# A minibinder sheet against a muconolactone isomerase domain

Our starting design was a minibinder of 93 residues that laid a sheet of strands across a helix and nearby loops of its target, a muconolactone isomerase domain-containing protein from Anaerolineae. All the structures and binding effects we will discuss were computed, and none was measured.

The target sequence: MKFLASNQMKQAPTAEVMALFPAEQARVAELMAQGVLEKLYVAADYSKAWLVFQAESEEIARQAVESLPLHKFLQVELTPLAEMN

The starting binder: SREPIPLSEEVVEAVEDALGIDELRVFEVRGYRYQHSGVTVLEFYLRAKLGDEPEPKDVVVQLVGNVLFVFEKLDDEDLYKIIAMKVLPKPIQ

This is the structural model for those sequences.
Amino acid sequence: MKFLASNQMKQAPTAEVMALFPAEQARVAELMAQGVLEKLYVAADYSKAWLVFQAESEEIARQAVESLPLHKFLQVELTPLAEMN
Amino acid sequence: SREPIPLSEEVVEAVEDALGIDELRVFEVRGYRYQHSGVTVLEFYLRAKLGDEPEPKDVVVQLVGNVLFVFEKLDDEDLYKIIAMKVLPKPIQ
């Protein structure tokens, strides 16, 4: 099953948040290598991001989302995706 | 721990391209290289003029593998704004 995570910063990045971007990208790369994170989309103004996860359940998708270092600084909405093709 | 490194011409050109500016004029630089989960990270703290902008700004550049981030420091609040994000063809060393 596929799940869409819609991500938006709760506020402007602090120094703490900026310092986590390398760890975030490293974790993104790991999840992509595992086939858990399928695709990442970023708004042209960098205000928002959408991640497509491949998981057997919503709980597994949520665990993957929560494993991202920036998770606690983001407003995240997780949506199951219909299998259209 | 982080290894101090100089700012290379390759990094400057990548930042100029990502920002869509013709010149990044650097007045002060502190650069570092380190590893995070097996990924090479290059991180630069710059005081620089961005193209034709009249005043220098504090800018942070991060290269995480082949992904480039550029942050502009917002004045006195220790807050940042992402001003560029770009996937490069190859990592910069």

Let's walk across the binder. H36 on strand 1 lay against target A23, while V39 and V41 on strand 2 met target A26 and P22. On strand 3, V60 touched target M18, Q62 hydrogen-bonded to that methionine's backbone and leaned on target P22, and V64 covered target P22 and Q25. On strand 4, F69 and F71 shared target F21, reaching also to target Q25 and M18, respectively.

Next came L79, in a loop beside target T14. On strand 5, Y80 made a backbone-to-backbone hydrogen bond with target P13 and rested on target T14, A15 and M18. I82 bridged target F21 and Y46, and M85 touched target V42 and Y46, with a backbone hydrogen bond to the latter.

Each step was built on the best design so far, which I'll call the reference, and judged against it.

## Strands 3 and 5, around target F21 and Y46

In step 1, Q62F was evaluated for its predicted effect on binding, and the call was strongly unfavorable. Phenylalanine cannot supply the hydrogen bond that glutamine made to the backbone of target M18. That may have mattered in this setting, but the variant had no reliable placement on the target in which to check.

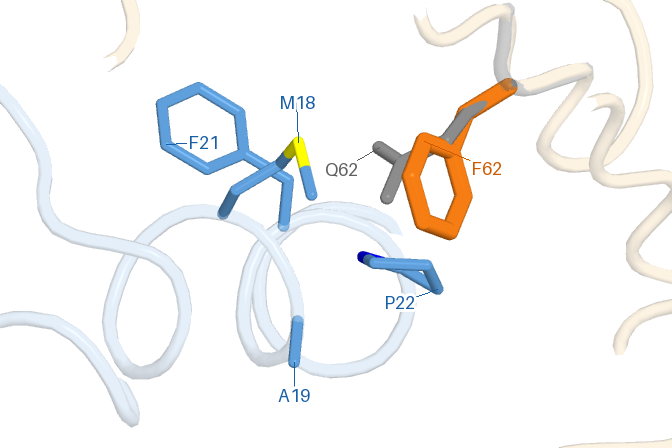
Q62F overlaid on the earlier pose, with the old side chain gray, the new one orange, and target M18, A19, F21 and P22 blue. These views use one predicted model apiece and draw its polar contacts as dashes; the text counts only contacts that most of the models share.

Step 2 placed I83R in the reference, and predicted binding shifted favorably. Both side chains only grazed target Y46, although the neighboring binder residue I82 gained a contact with target P13. Arginine may suit a peripheral position better than a greasy isoleucine, but its own contacts did not explain the gain. This variant became the reference.

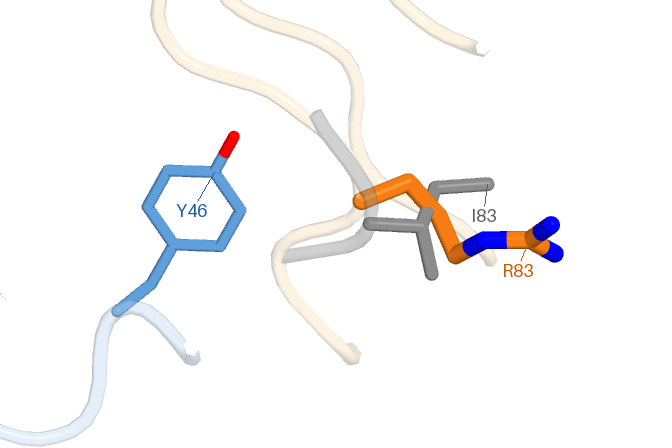
I83R beside target Y46.

After I82F in step 3, the expected affinity was far lower. The isoleucine had fitted among target P13, F21 and Y46, and with phenylalanine no dependable complex emerged. Both are hydrophobic, so the likely problem was the size and shape of the ring.

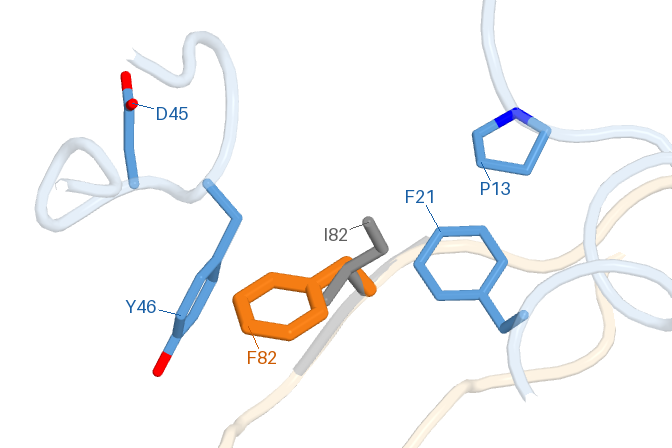
I82F overlaid on the earlier pose, with target P13, F21, D45 and Y46.

Step 4 repeated Q62F, now alongside the binder's R83, and modelled binding seemed far weaker than for the reference. The glutamine had still been engaging target M18 and P22, and the variant again could not be placed with confidence. The arginine did not make this replacement tolerable.

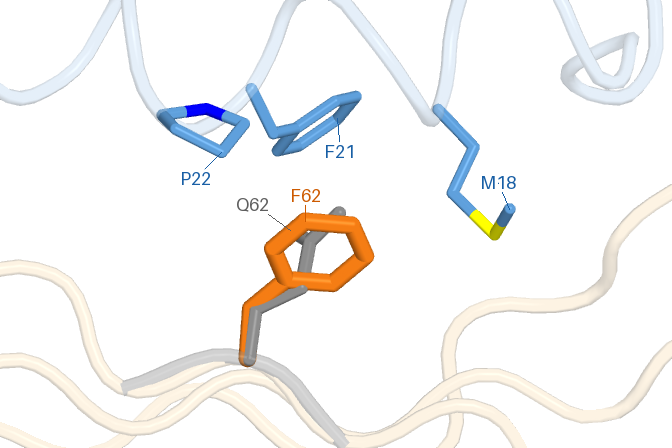
Q62F superimposed on the earlier pose, near target M18, F21 and P22.

## The middle of the sheet and the target helix

Step 5 evaluated Q62A, V67A and A84E together, and the prediction was strongly unfavorable. The alanines removed the side chain bonded to target M18 and shortened the one resting on target Q25, while glutamate brought a charge near target Y46. With no trustworthy pose, we cannot divide the blame.

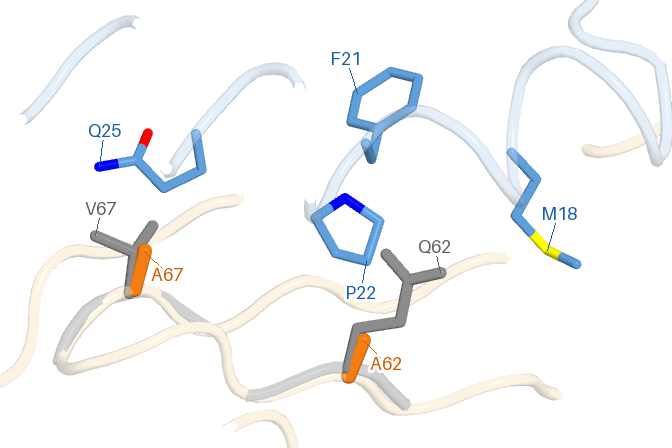
Q62A and V67A overlaid on the earlier pose, with target M18, F21, P22 and Q25.

F71Y, introduced in step 6, shifted computed binding sharply for the worse. The phenylalanine had nestled against target M18 and F21, and the variant's placement was uncertain. Tyrosine adds just a hydroxyl, which may have lacked room or a hydrogen-bonding partner on this nonpolar patch.

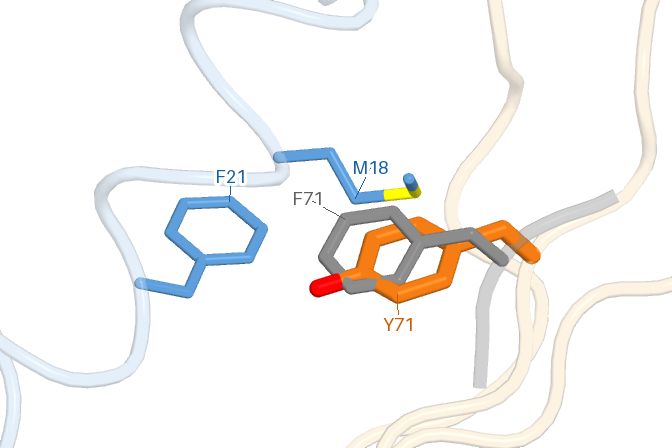
F71Y with target M18 and F21.

After F69Y, D78T and I82Q in step 7, the predicted affinity was lower. Y69 kept its contacts with target F21 and Q25 and added a hydrogen bond to the latter. However, the backbone bond from binder D78 to target A15 disappeared, leaving T78 skimming that stretch of the target. Q82 retained target Y46 but let go of target P13 and F21. Those losses plausibly outweighed the new bond.

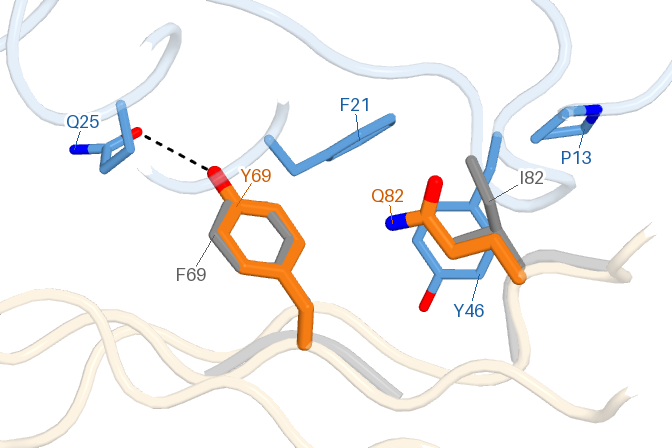
F69Y and I82Q among target P13, F21, Q25 and Y46.

For step 8, with H36S, V39A and I82N, modelled binding seemed far weaker than for the reference. H36 had lain on target A23, V39 had brushed target A26, and I82 had joined target P13, F21 and Y46. Smaller or more polar residues probably covered these surfaces poorly, though there was no convincing complex to inspect.

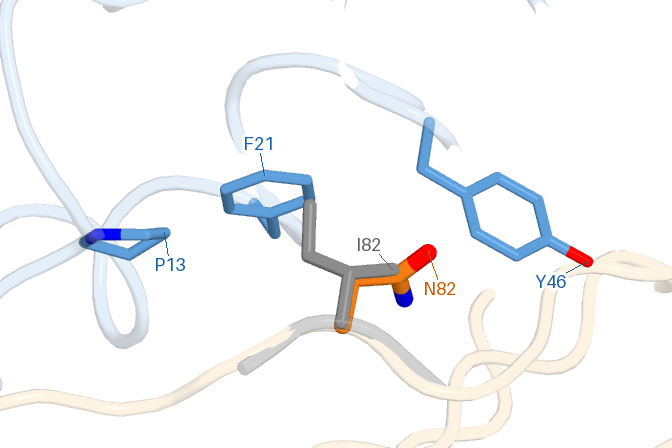
I82N superimposed on the earlier pose, with target P13, F21 and Y46.

In step 9, F71L was assessed, and the computed verdict on binding was strongly unfavorable. Leucine kept the position hydrophobic, yet the binder found no reliable seat. Taken with the tyrosine result, this suggests that target M18 and F21 favored both the shape of phenylalanine and its nonpolar edge.

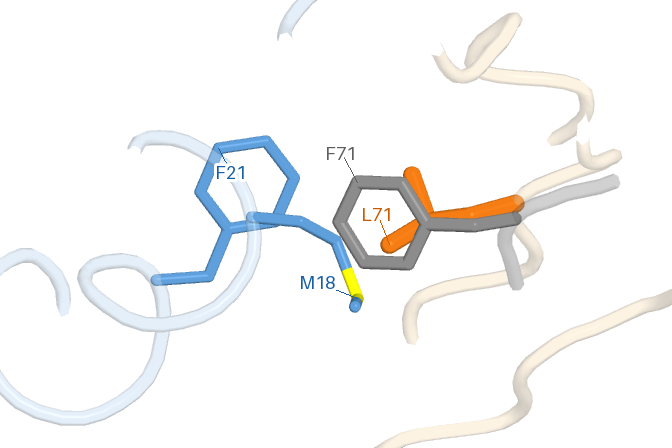
F71L beside target M18 and F21.

Step 10 put V64N, F69V and D78W into the reference, and predicted binding fell steeply. V64 and F69 had together covered target F21, P22 and Q25, and a polar amide and a shorter side chain may have thinned that cover. Tryptophan could also have disturbed the loop bonded to target A15. The pose was too uncertain to tell.

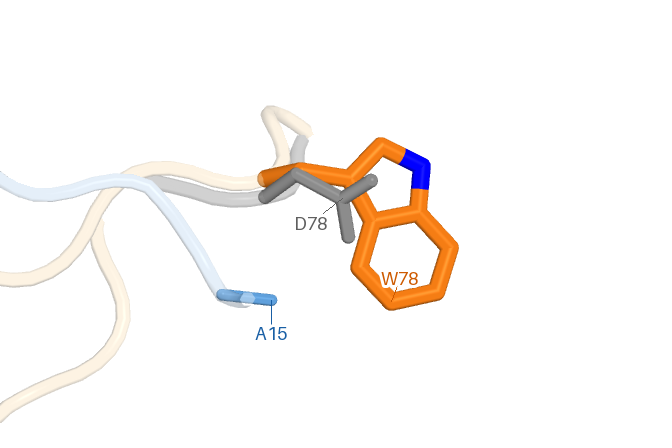
D78W overlaid on the earlier pose, near target A15.

After V67T in step 11, the expected affinity was far lower. The valine had rested against target Q25, and the variant had no secure placement. Notice that threonine is almost the same size, with a hydroxyl in place of a methyl. Even beside a polar target residue, a nonpolar surface was apparently preferred.

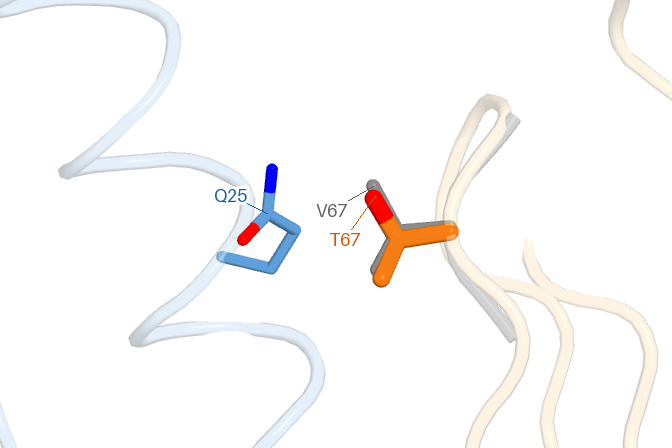
V67T superimposed on the earlier pose, beside target Q25.

## The target loops and the neighboring helix face

With V64F, L79M and Y80N in step 12, computed binding seemed far weaker than for the reference. L79 had touched target A12 and T14, and Y80 had spread over target T14, A15 and M18, an area asparagine could hardly cover. Phenylalanine at binder position 64 may also have crowded target P22 and Q25. No dependable structure tested either idea.

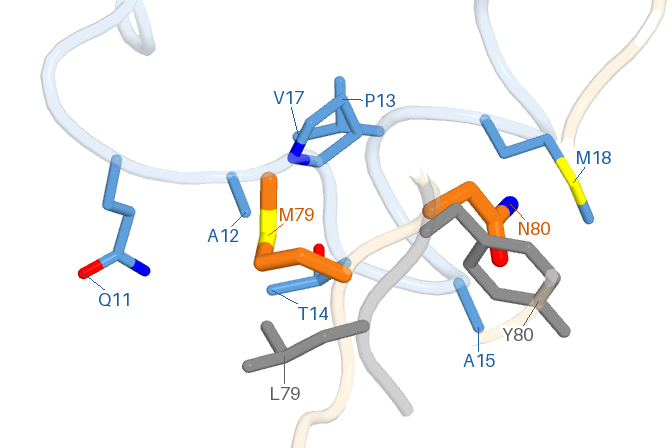
Y80N and L79M overlaid on the earlier pose, with target residues including A12, P13, T14, A15 and M18.

Step 13 evaluated V39I, V60K and R83Y, and the binding prediction was strongly unfavorable. V39 and R83 had made only glancing contacts, whereas V60 had sat against target M18. A charge beside that methionine is a natural suspect, but the replacements came together and left the pose unresolved.

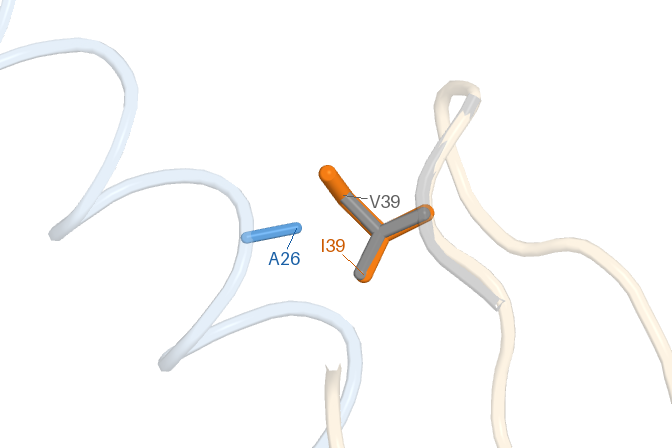
V39I superimposed on the earlier pose, near target A26.

A84E, placed alone in the reference in step 14, shifted predicted binding unfavorably. Where alanine had scarcely reached target Y46, glutamate formed a hydrogen bond to it, but binder I82 lost its contact with target P13. A new bond has to repay the cost of taking polar groups away from water, and this one may not have.

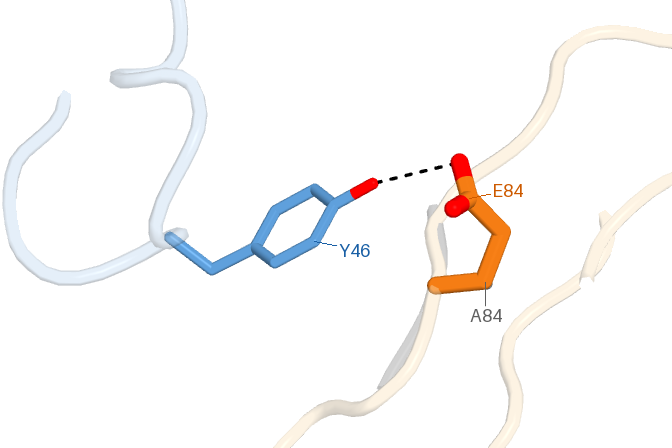
A84E with target Y46.

After V41I, Q62E and F71N in step 15, the modelled affinity was far lower. Isoleucine added bulk by target P22, charged glutamate could not donate a hydrogen bond to the backbone of target M18, and asparagine removed the ring from target M18 and F21. No credible pose remained. Given the earlier replacements of binder F71, losing that ring might have been enough.

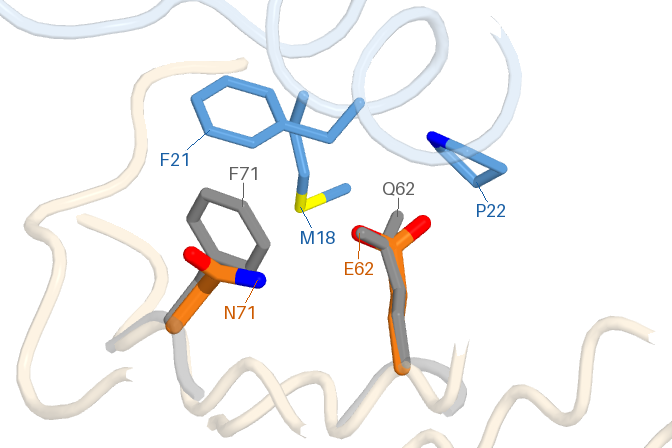
Q62E and F71N overlaid on the earlier pose, with target M18, F21 and P22.

For the L79N, I82P and R83L variant of step 16, predicted binding seemed far weaker than for the reference. L79 had lain against target A12 and T14, and I82 against target P13, F21 and Y46, while R83 had been peripheral. Proline lacks a backbone amide hydrogen and may have distorted strand 5, but its effect was not isolated and the binder's placement was unclear.

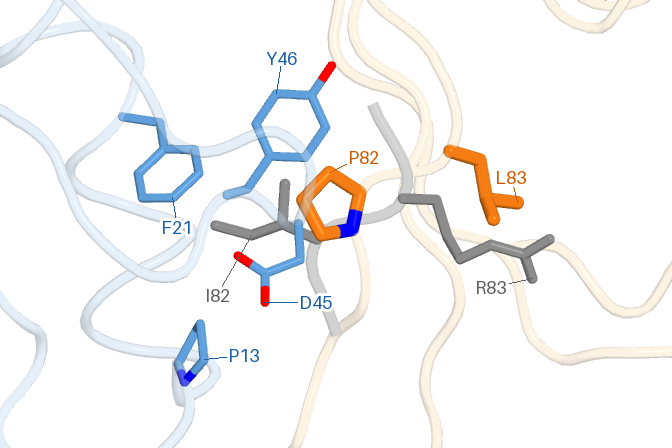
I82P and R83L near target P13, F21, D45 and Y46.

## Across the sheet, from target A26 to Y46

In step 17, S37T, Q62F and M85I were evaluated together, and the predicted effect on binding was favorable. F62 gave up glutamine's hydrogen bond and lay across target M18, F21 and P22, a nonpolar surface suited to a ring. T37 brushed target E30 as well as target A26, which serine had already grazed. I85 kept the contact and backbone bond with target Y46 but lost target V42. Elsewhere, binder H36 gained target A26, and binder I82 lost target P13.

Remember that Q62F alone had twice fared very badly. One or both companions may have let the sheet accommodate the ring, but the contacts did not show how, so the credit belongs to the combination. All three were carried into the new reference.

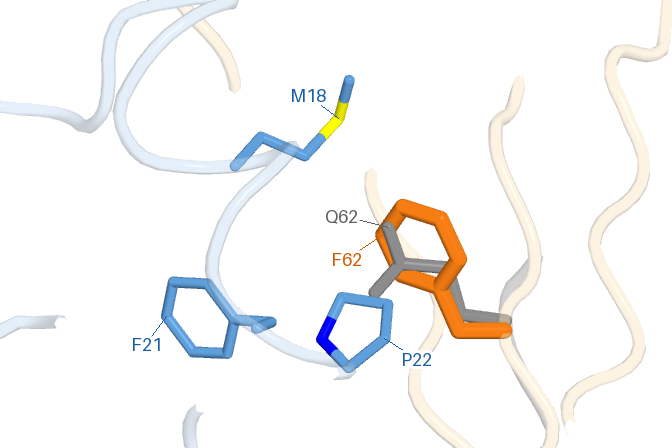
Q62F with target M18, F21 and P22.

Step 18 introduced V39E, Y80D and I82L, and computed binding shifted far downward. The binder took up a different pose, with its position 39 moving from target A26 to target A19 and P22. Neither D80 nor L82 held a consistent contact, so the backbone bond to target P13 and the bridge between target F21 and Y46 were gone. Together, the replacements seem to have dislodged strand 5.

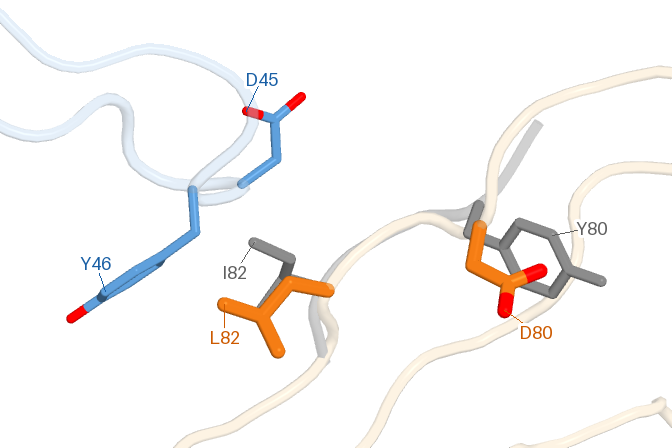
Y80D and I82L near target D45 and Y46, with the old binder overlaid on the new pose.

After R83K in step 19, the predicted affinity was about the same. Lysine, like arginine, is long and positively charged, and it too only grazed target Y46. The reference kept its arginine.

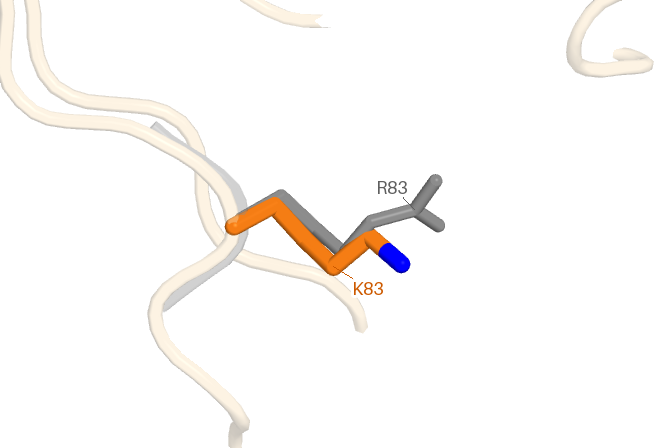
R83K, with no target residue near enough to be drawn.

## The interface as a whole

The best design overall came from step 17. It carried S37T, Q62F, I83R and M85I, its interface was modelled with confidence, and its predicted binding was far better than at the start.

The final binder: SREPIPLSEEVVEAVEDALGIDELRVFEVRGYRYQHTGVTVLEFYLRAKLGDEPEPKDVVVFLVGNVLFVFEKLDDEDLYKIRAIKVLPKPIQ

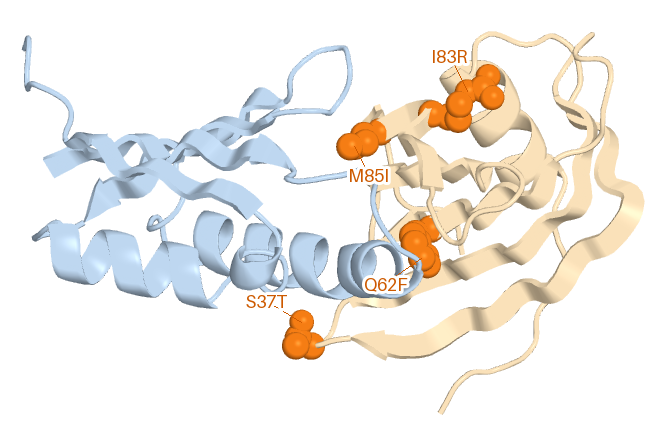
The final complex, with the target pale blue, the binder pale orange, and the side chains that differ from the start as orange spheres.

So what did this target want from a binder? The predictions favored a closely fitted, largely nonpolar sheet over target M18, F21, P22 and Q25. On the binder, that meant phenylalanine at 71 and valine at 67, with F69, V41, V60 and V64 around them, although those four were only changed in combinations. Position 62 favored glutamine over phenylalanine as a lone change, and the ring was favored only together with T37 and I85.

Along strand 5, the predictions favored isoleucine at 82 between target F21 and Y46, and the better designs all kept Y80 with its backbone bond to target P13, along with the backbone bond from position 85 to target Y46. At the peripheral position 83, arginine and lysine served about equally.

They argued against adding a hydroxyl at binder position 67 or 71, shrinking 71, enlarging 82 or placing glutamate at 84. Less directly, they disfavored a charge at 60 and small polar residues at 80 or 82. And a new hydrogen bond was no guarantee of better predicted binding, since the variants that gained one to target Q25 or Y46 still fell behind.